Side-chain swaps in a minibinder against a PemK/MazF family toxin

The binder covered a largely hydrophobic surface on a bacterial PemK/MazF family toxin from a type II toxin-antitoxin system. A loop bearing leucine, proline and phenylalanine formed one side, a short strand followed it, and a helix with both polar and nonpolar side chains formed the other side.

Target sequence: MKRGEIWTVAGGGDVTGKPRPAVILQHDAFDGTDSVTICAFTSDATDLPLFRIAVEPSPTNGLTSVSRLMVDKITTVSRRRLGQCIGQLSRADLHRLSQCAIVFLGLASS

Starting binder, 72 residues: MMTPREKLEKFKKQLEKAKKGEMSFKELIKLFIDMMKLFIYLKKNPNPENEEILKELKKVMYEFFPIYLNAN

Predicted starting complex, target first:
């Protein structure tokens, strides 16, 4: 798996109980860890500027509707919870995610 | 010390400086953080005035975001 890929995550279901899509956030050099650091999507239309990154569905990302990355809820899950790769985040959307994540995590250095 | 309205007006002035390319990356990060702090405060303290300020703040944040993304 690669950074920016979108995978289904078991046990993190939405209102309907379906698996939640999530973006792989960790660097590719660290592929093979037992746990994987991800940023999940929400289907909730609640707007939270800068910490909810809206992503339009596309054939390449595998999303079926507008979905929002939850920058303030980056988490680590067991690799066994990852199901299928459904697509890849665009370079622009991955940049948006990354630039908000460094602020939220206190990594935006001078 | 500063009221929410006063903070919002300061952010509007800073946004205008950012549009002119007159803010450093460090200043853009500080503005990002300060706006998110005010947003969280307003969400936690709803009243008619704060709800109006929140709407205005969202507009500033959406105008700010592309400037921040292009700064680095």

Every complex described here was modeled, so both the structures and the binding outcomes are predictions, not measurements.

The binder used its second and third helices to cover the target loop from Asp47 to Phe51, the strand at Ile53, and the helix from His95 to Val103. Each round applied several swaps to the parent, meaning the best design up to that point, and only an improvement replaced it.

Round 1 tried M61Q/F65Q/Y68F, and predicted binding was essentially unchanged. Binder Gln65 gave up the phenylalanine's contacts with target Ile53 and Cys100 but hydrogen bonded to the backbone of Pro49 and Arg52. Binder Phe68 lost the tyrosine's bond to the target Gln99 backbone and reached Val103, while binder Tyr62 and Leu69 also lost hydrogen bonds. Gains and losses apparently canceled, and the starting design remained the parent.

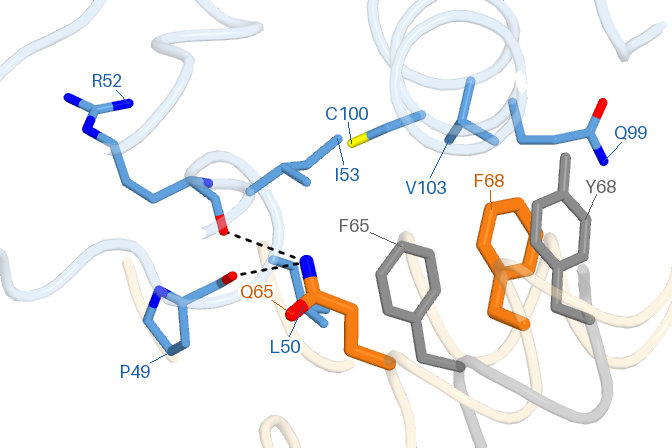
F65Q and Y68F near target Pro49, Arg52, Gln99 and Val103, with old side chains gray, new ones orange and target residues blue. Throughout, dashed lines are the polar contacts of just the one model drawn; the text follows the consensus of the predictions, so the two can differ.

In round 2, K26Y/F39R/K58Q/L69A made predicted binding much weaker, and the binder could not be placed reliably. In the parent, binder Phe39 had rested against target Leu48 and Pro49, and binder Leu69 against the target helix, so both ends of the site may have lost hydrophobic cover.

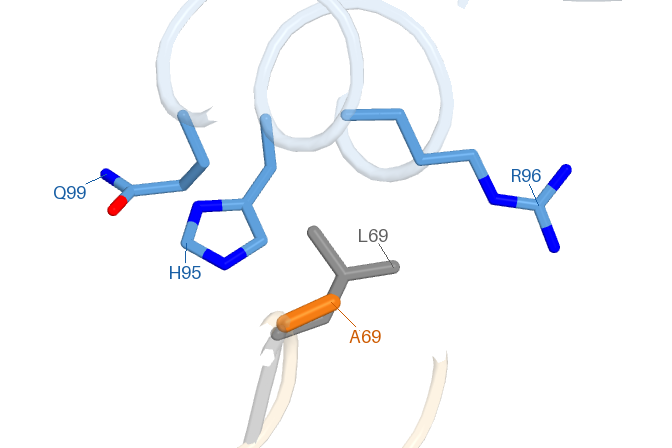
L69A overlaid on the parent's pose, beside target His95, Arg96 and Gln99.

Round 3, K26I/I29W/F32M/F65V, was computed to be strongly unfavorable, leaving no trustworthy arrangement to inspect. Binder Phe32 and Phe65 had both touched target Leu50 and Cys100. Removing both rings while adding bulk at position 29 plausibly spoiled the central fit.

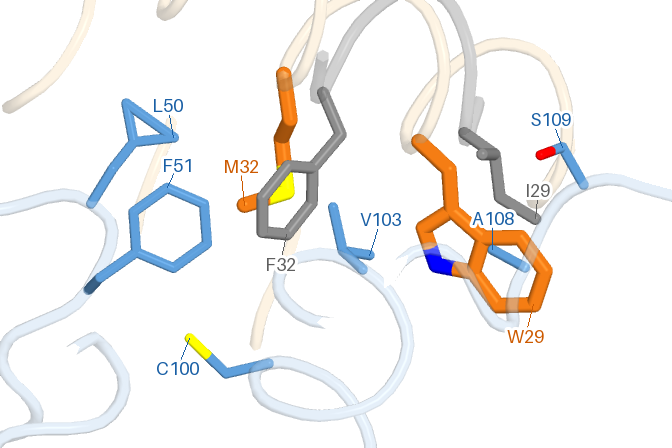
F32M and I29W with target Leu50, Phe51, Cys100, Val103 and Ala108.

F25I/F64D/F65I/L69V, in round 4, gave a far poorer predicted binder with an uncertain position on the target. Binder residues 65 and 69, both in contact with the target before, became smaller and beta-branched, a shape that helices tend to dislike. The new aspartate could also have brought charge near target Leu50.

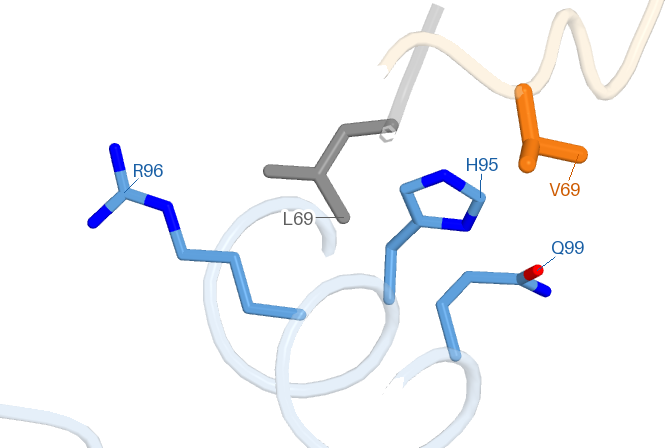
L69V superimposed on the parent's pose, with target His95, Arg96 and Gln99.

Round 5 introduced F32K/F39H/M61Q/Y62E, and predicted binding was sharply reduced. No dependable complex emerged. Binder Phe32 had sat among target Leu50, Phe51, Cys100 and Val103, where burying a lysine should be costly, although that swap was not tested alone.

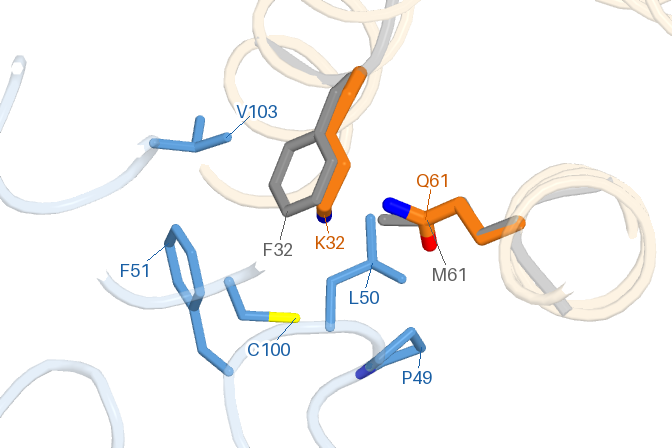
F32K and M61Q laid onto the parent's pose, near target Pro49, Leu50, Phe51 and Val103.

With I33V/K58T/Y62Q/Y68E in round 6, predicted binding was far weaker and the docking was unclear. Binder Tyr62 had hydrogen bonded to target Asp47, and binder Tyr68 to the target Gln99 backbone. Losing both rings while shortening two other contact residues probably removed too much packing.

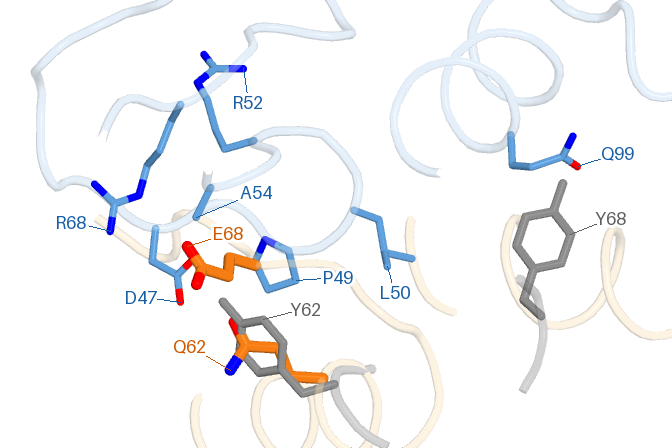
Y68E and Y62Q placed on the parent's pose, with target Asp47, Pro49 and Gln99.

Round 7 brought F32M/M36S/F39W/F65Q, and predicted binding improved. Binder Met32 kept target Leu50, Phe51 and Val103, while the small Ser36 largely withdrew from the loop. Binder Trp39 covered target Leu48 and Pro49 and added a hydrogen bond to Asp47, and binder Gln65 bonded to the backbone of target Leu50 and Arg52. Binder Met35 and Ile40 joined the interface as Tyr62 left it, suggesting that the helices had reseated around the loop. All four swaps were carried forward.

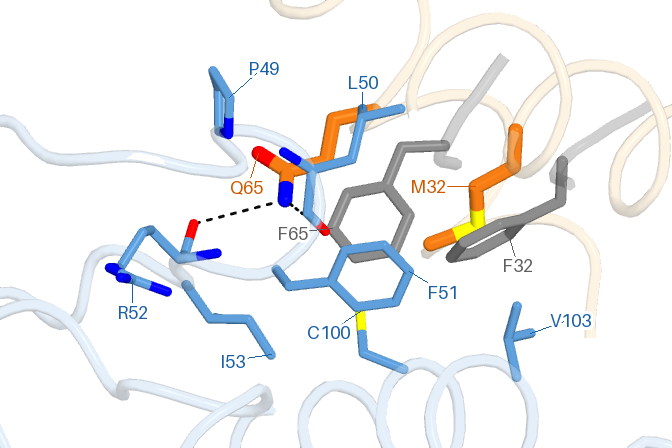
F32M and F65Q beside target Leu50, Phe51, Arg52 and Val103.

The round 8 set, S36N/K43H/Q65R, was predicted to weaken binding greatly, and its placement was unreliable. Binder residues 36 and 43 had only grazed the target. A longer, charged arginine may have been unable to reproduce the bonds from binder Gln65 to the target backbone.

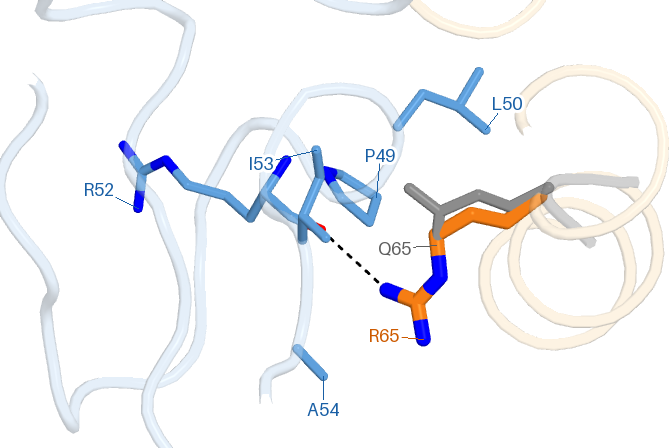
Q65R with target Pro49, Leu50, Arg52 and Ile53.

In round 9, I29S/K30D/Y68F was computed to be favorable. Binder Phe68 exchanged the tyrosine's hydrogen bond for broader contact with target Gln99, Cys100 and Val103, and binder Phe25 settled against that same glutamine. Binder Ser29 still met target Val103, while Asp30 made no lasting contact. Better packing along the target helix may have outweighed hydrogen bonds lost by binder Trp39 and Gln65, though Y68F had also been in the neutral first set. This design became the parent.

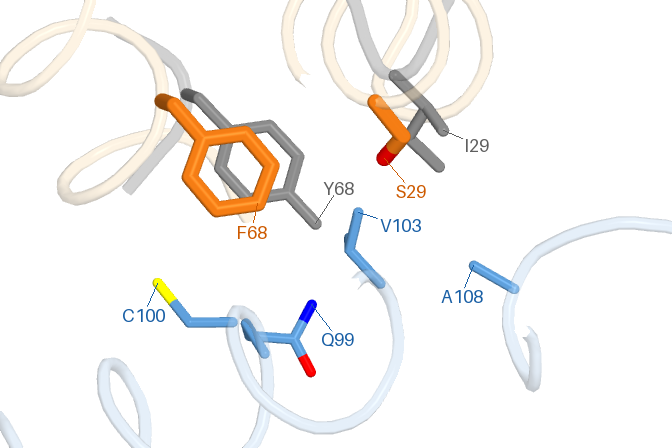
Y68F and I29S near target Gln99, Cys100, Val103 and Ala108.

Round 10 paired F25Y/M61F and produced a much poorer predicted binder, with no convincing bound geometry. Binder Met61 had lain against target Pro49 and Leu50, where a rigid ring might not fit. The added hydroxyl at binder position 25, next to target Gln99, could also have contributed.

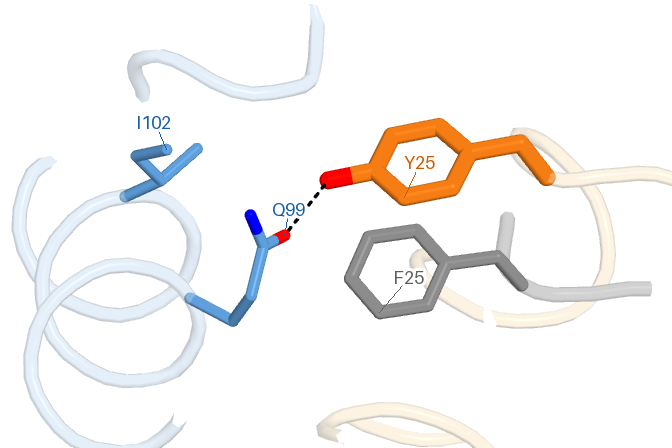
F25Y beside target Gln99 and Ile102.

For M32F/M35L/W39R/Q65W in round 11, predicted binding was greatly reduced. Binder Phe32 and Trp65 both reached target Cys100, and the tryptophan preserved the bonds to the target backbone. However, binder Leu35 drew back from target Leu50, Arg39 moved from target Pro49 to Leu48, and binder Ile40 lost its contact. The extra aromatic packing apparently could not offset a looser hold on the loop.

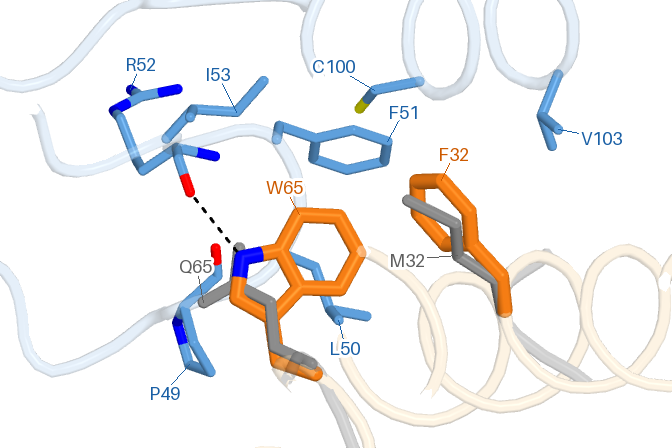
Q65W and M32F with target Pro49, Leu50, Phe51, Arg52 and Cys100.

Round 12 tested I33L/L69A, and predicted binding was weaker. Binder Leu33 still touched target Val103, and Ala69 still touched target Arg96. Binder Trp39 regained its bond to target Asp47, but binder Asn70 lost one to Arg96. That loss, with the smaller surface of alanine, may explain the decline.

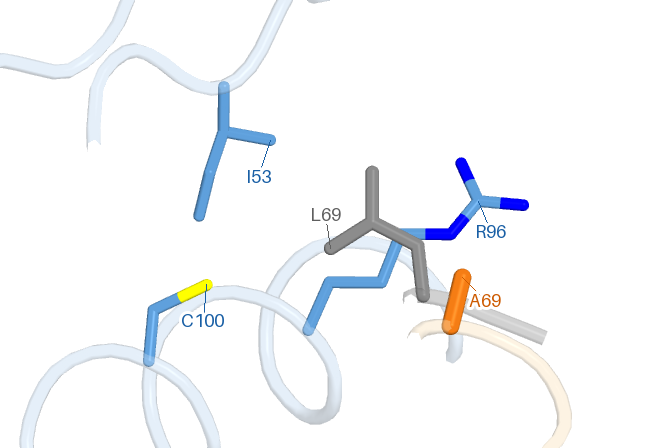
L69A near target Ile53, Arg96 and Cys100.

S29E/I33M/Q65I followed in round 13 and was computed to be highly unfavorable, without a well-defined complex. An isoleucine side chain cannot make the hydrogen bonds that binder Gln65 had offered the target backbone, and binder Glu29 may have put a charge against nonpolar target Val103.

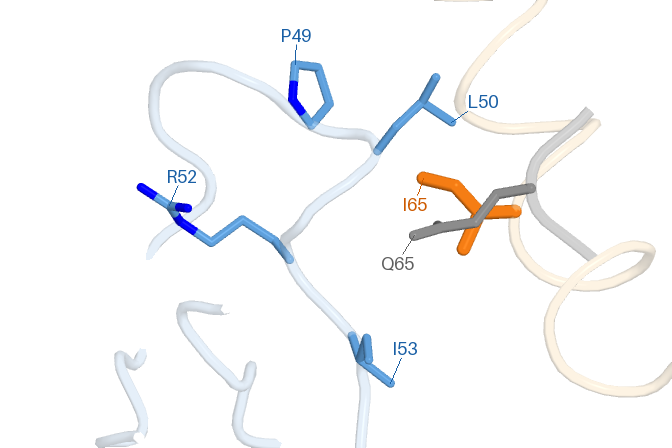
Q65I beside target Pro49, Leu50, Arg52 and Ile53.

Round 14, F25Q/K26Y/K43D/L69Y, was predicted to weaken binding. Binder Tyr26 picked up target Ala108 and Tyr69 stayed against target Arg96, but binder Gln25 left target Gln99 and binder Asn70 lost its hydrogen bond. Binder Asp43 also sat close to target Asp47, where the like charges probably repelled.

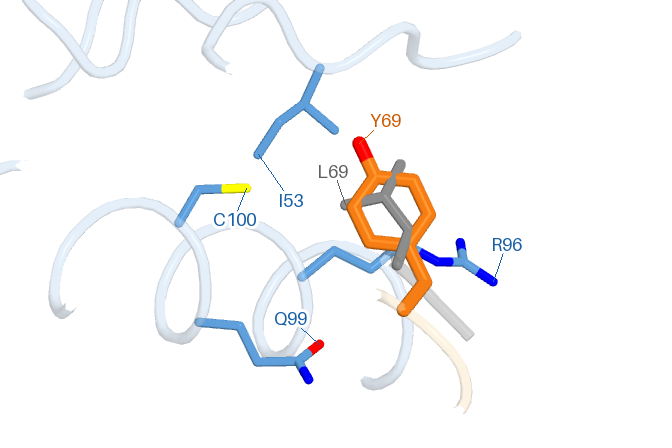
L69Y with target Ile53, Arg96, Gln99 and Cys100.

In round 15, M32F/W39R/F64Y left predicted binding much weaker. Binder Phe32 added target Cys100, Arg39 bonded to the target Pro49 backbone, and Tyr64 stayed on target Leu50. Yet binder Met35 and Met61 lost that leucine, and Ile40 lost target Leu48. Round 11 shared M32F/W39R and some of these losses, suggesting that the pair disturbed packing around the loop.

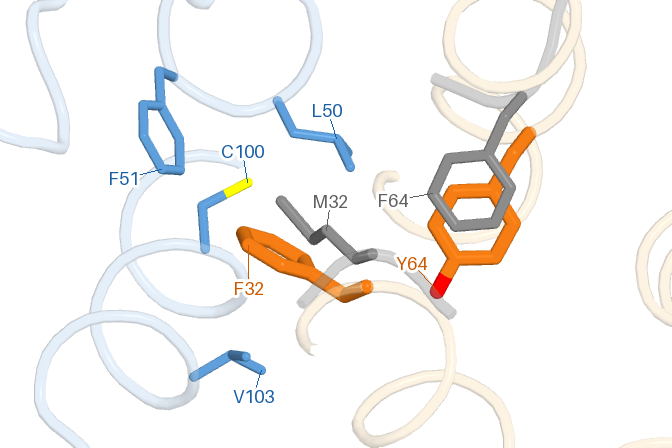
M32F and F64Y near target Leu50, Phe51, Cys100 and Val103.

Round 16 made M1S/Y62E, and predicted binding was stronger. Neither binder position had a persistent target contact before or after, although binder Gln65 recovered its bond to the target Leu50 backbone. The contacts offered little further explanation. Both swaps were kept.

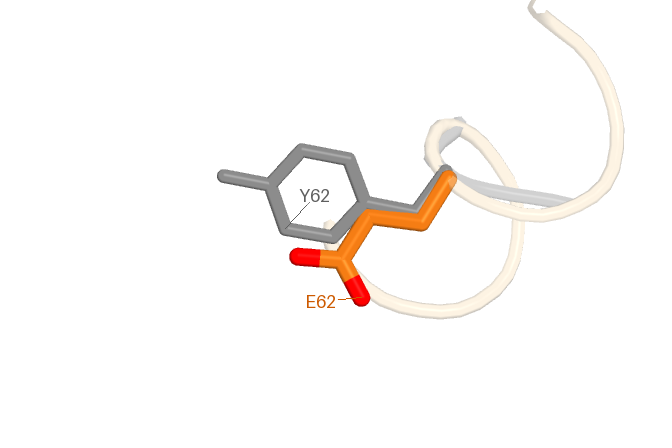
Y62E on the binder, with no target residue near enough to draw.

The M35F/S36W pair in round 17 gave a far poorer predicted binder. Binder Phe35 retained target Leu50, and Trp36 pressed against target Leu48 and Phe51, which the serine had only brushed. Binder Ile40 lost its contact with Leu48, so the added bulk may have propped the helix away from the loop.

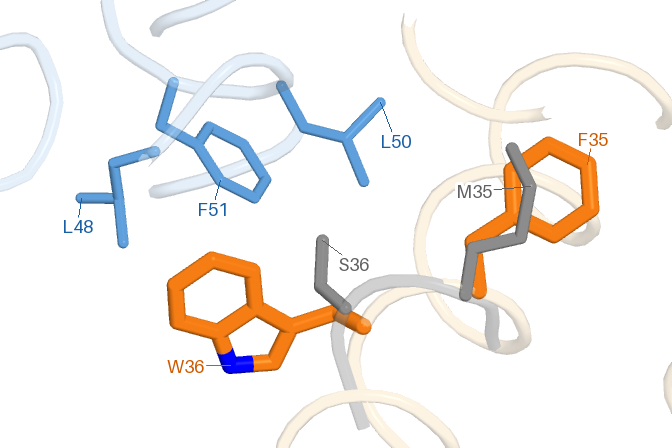
S36W and M35F with target Leu48, Leu50 and Phe51.

Round 18 used F25D/S36V, and predicted binding was markedly reduced. Binder Asp25 lost the phenylalanine's contact with target Gln99. Binder Val36 engaged target Phe51, but binder Ile40 again parted from target Leu48. Either change could have been responsible.

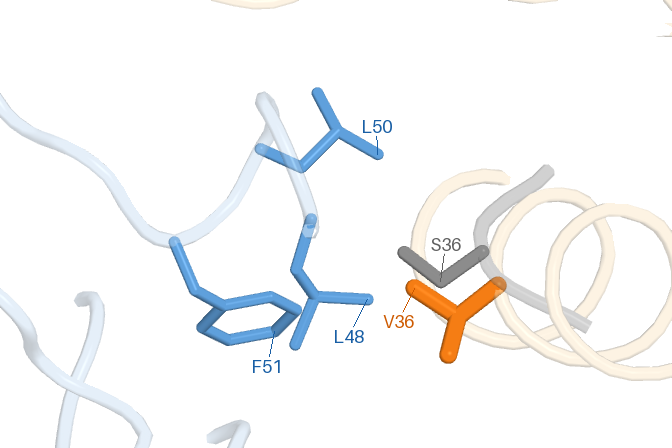
S36V beside target Leu48, Leu50 and Phe51.

The best design overall came from round 16 and carried M1S/I29S/K30D/F32M/M36S/F39W/Y62E/F65Q/Y68F. It was a far better predicted binder than the start, with a confidently modeled interface.

Final sequence: SMTPREKLEKFKKQLEKAKKGEMSFKELSDLMIDMSKLWIYLKKNPNPENEEILKELKKVMEEFQPIFLNAN

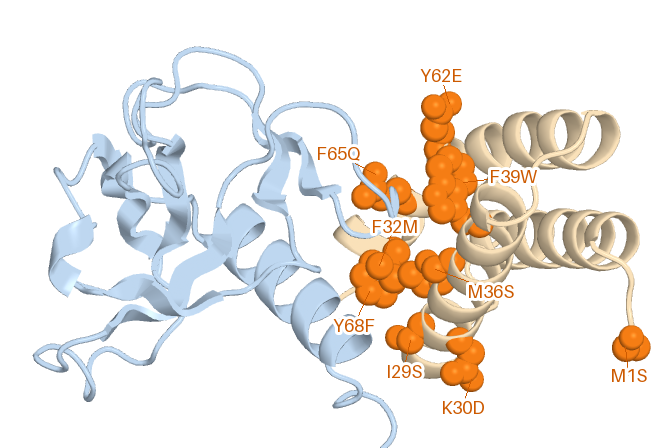
The whole final complex, with the target pale blue, the binder pale orange and side chains changed from the start as orange spheres.

Taken together, the predictions favored a hydrophobic cradle for the target loop. Binder Met32, Met35, Met61 and Phe64 surrounded target Leu50, with binder Trp39 on target Pro49 and binder Ile40 on target Leu48. They also favored a small serine at binder position 36 and a glutamine at 65 that could hydrogen bond to the target backbone. Along the target helix, the preferred design used aromatic Phe25 and Phe68, aliphatic Ile33 and Leu69, and a polar Asn70 bonded to target Arg96.

The predictions disfavored sets that put charge at binder positions 25, 32, 39, 64 or 68, placed an acid at 43 near target Asp47, enlarged Ser36, or replaced Gln65 or Leu69. Because swaps always came in groups, these preferences are inferences, and context mattered: F32M appeared in both a large loss and a gain. New contacts alone were a poor guide, and the predictions favored keeping the existing packing around target Leu48 and Leu50 intact.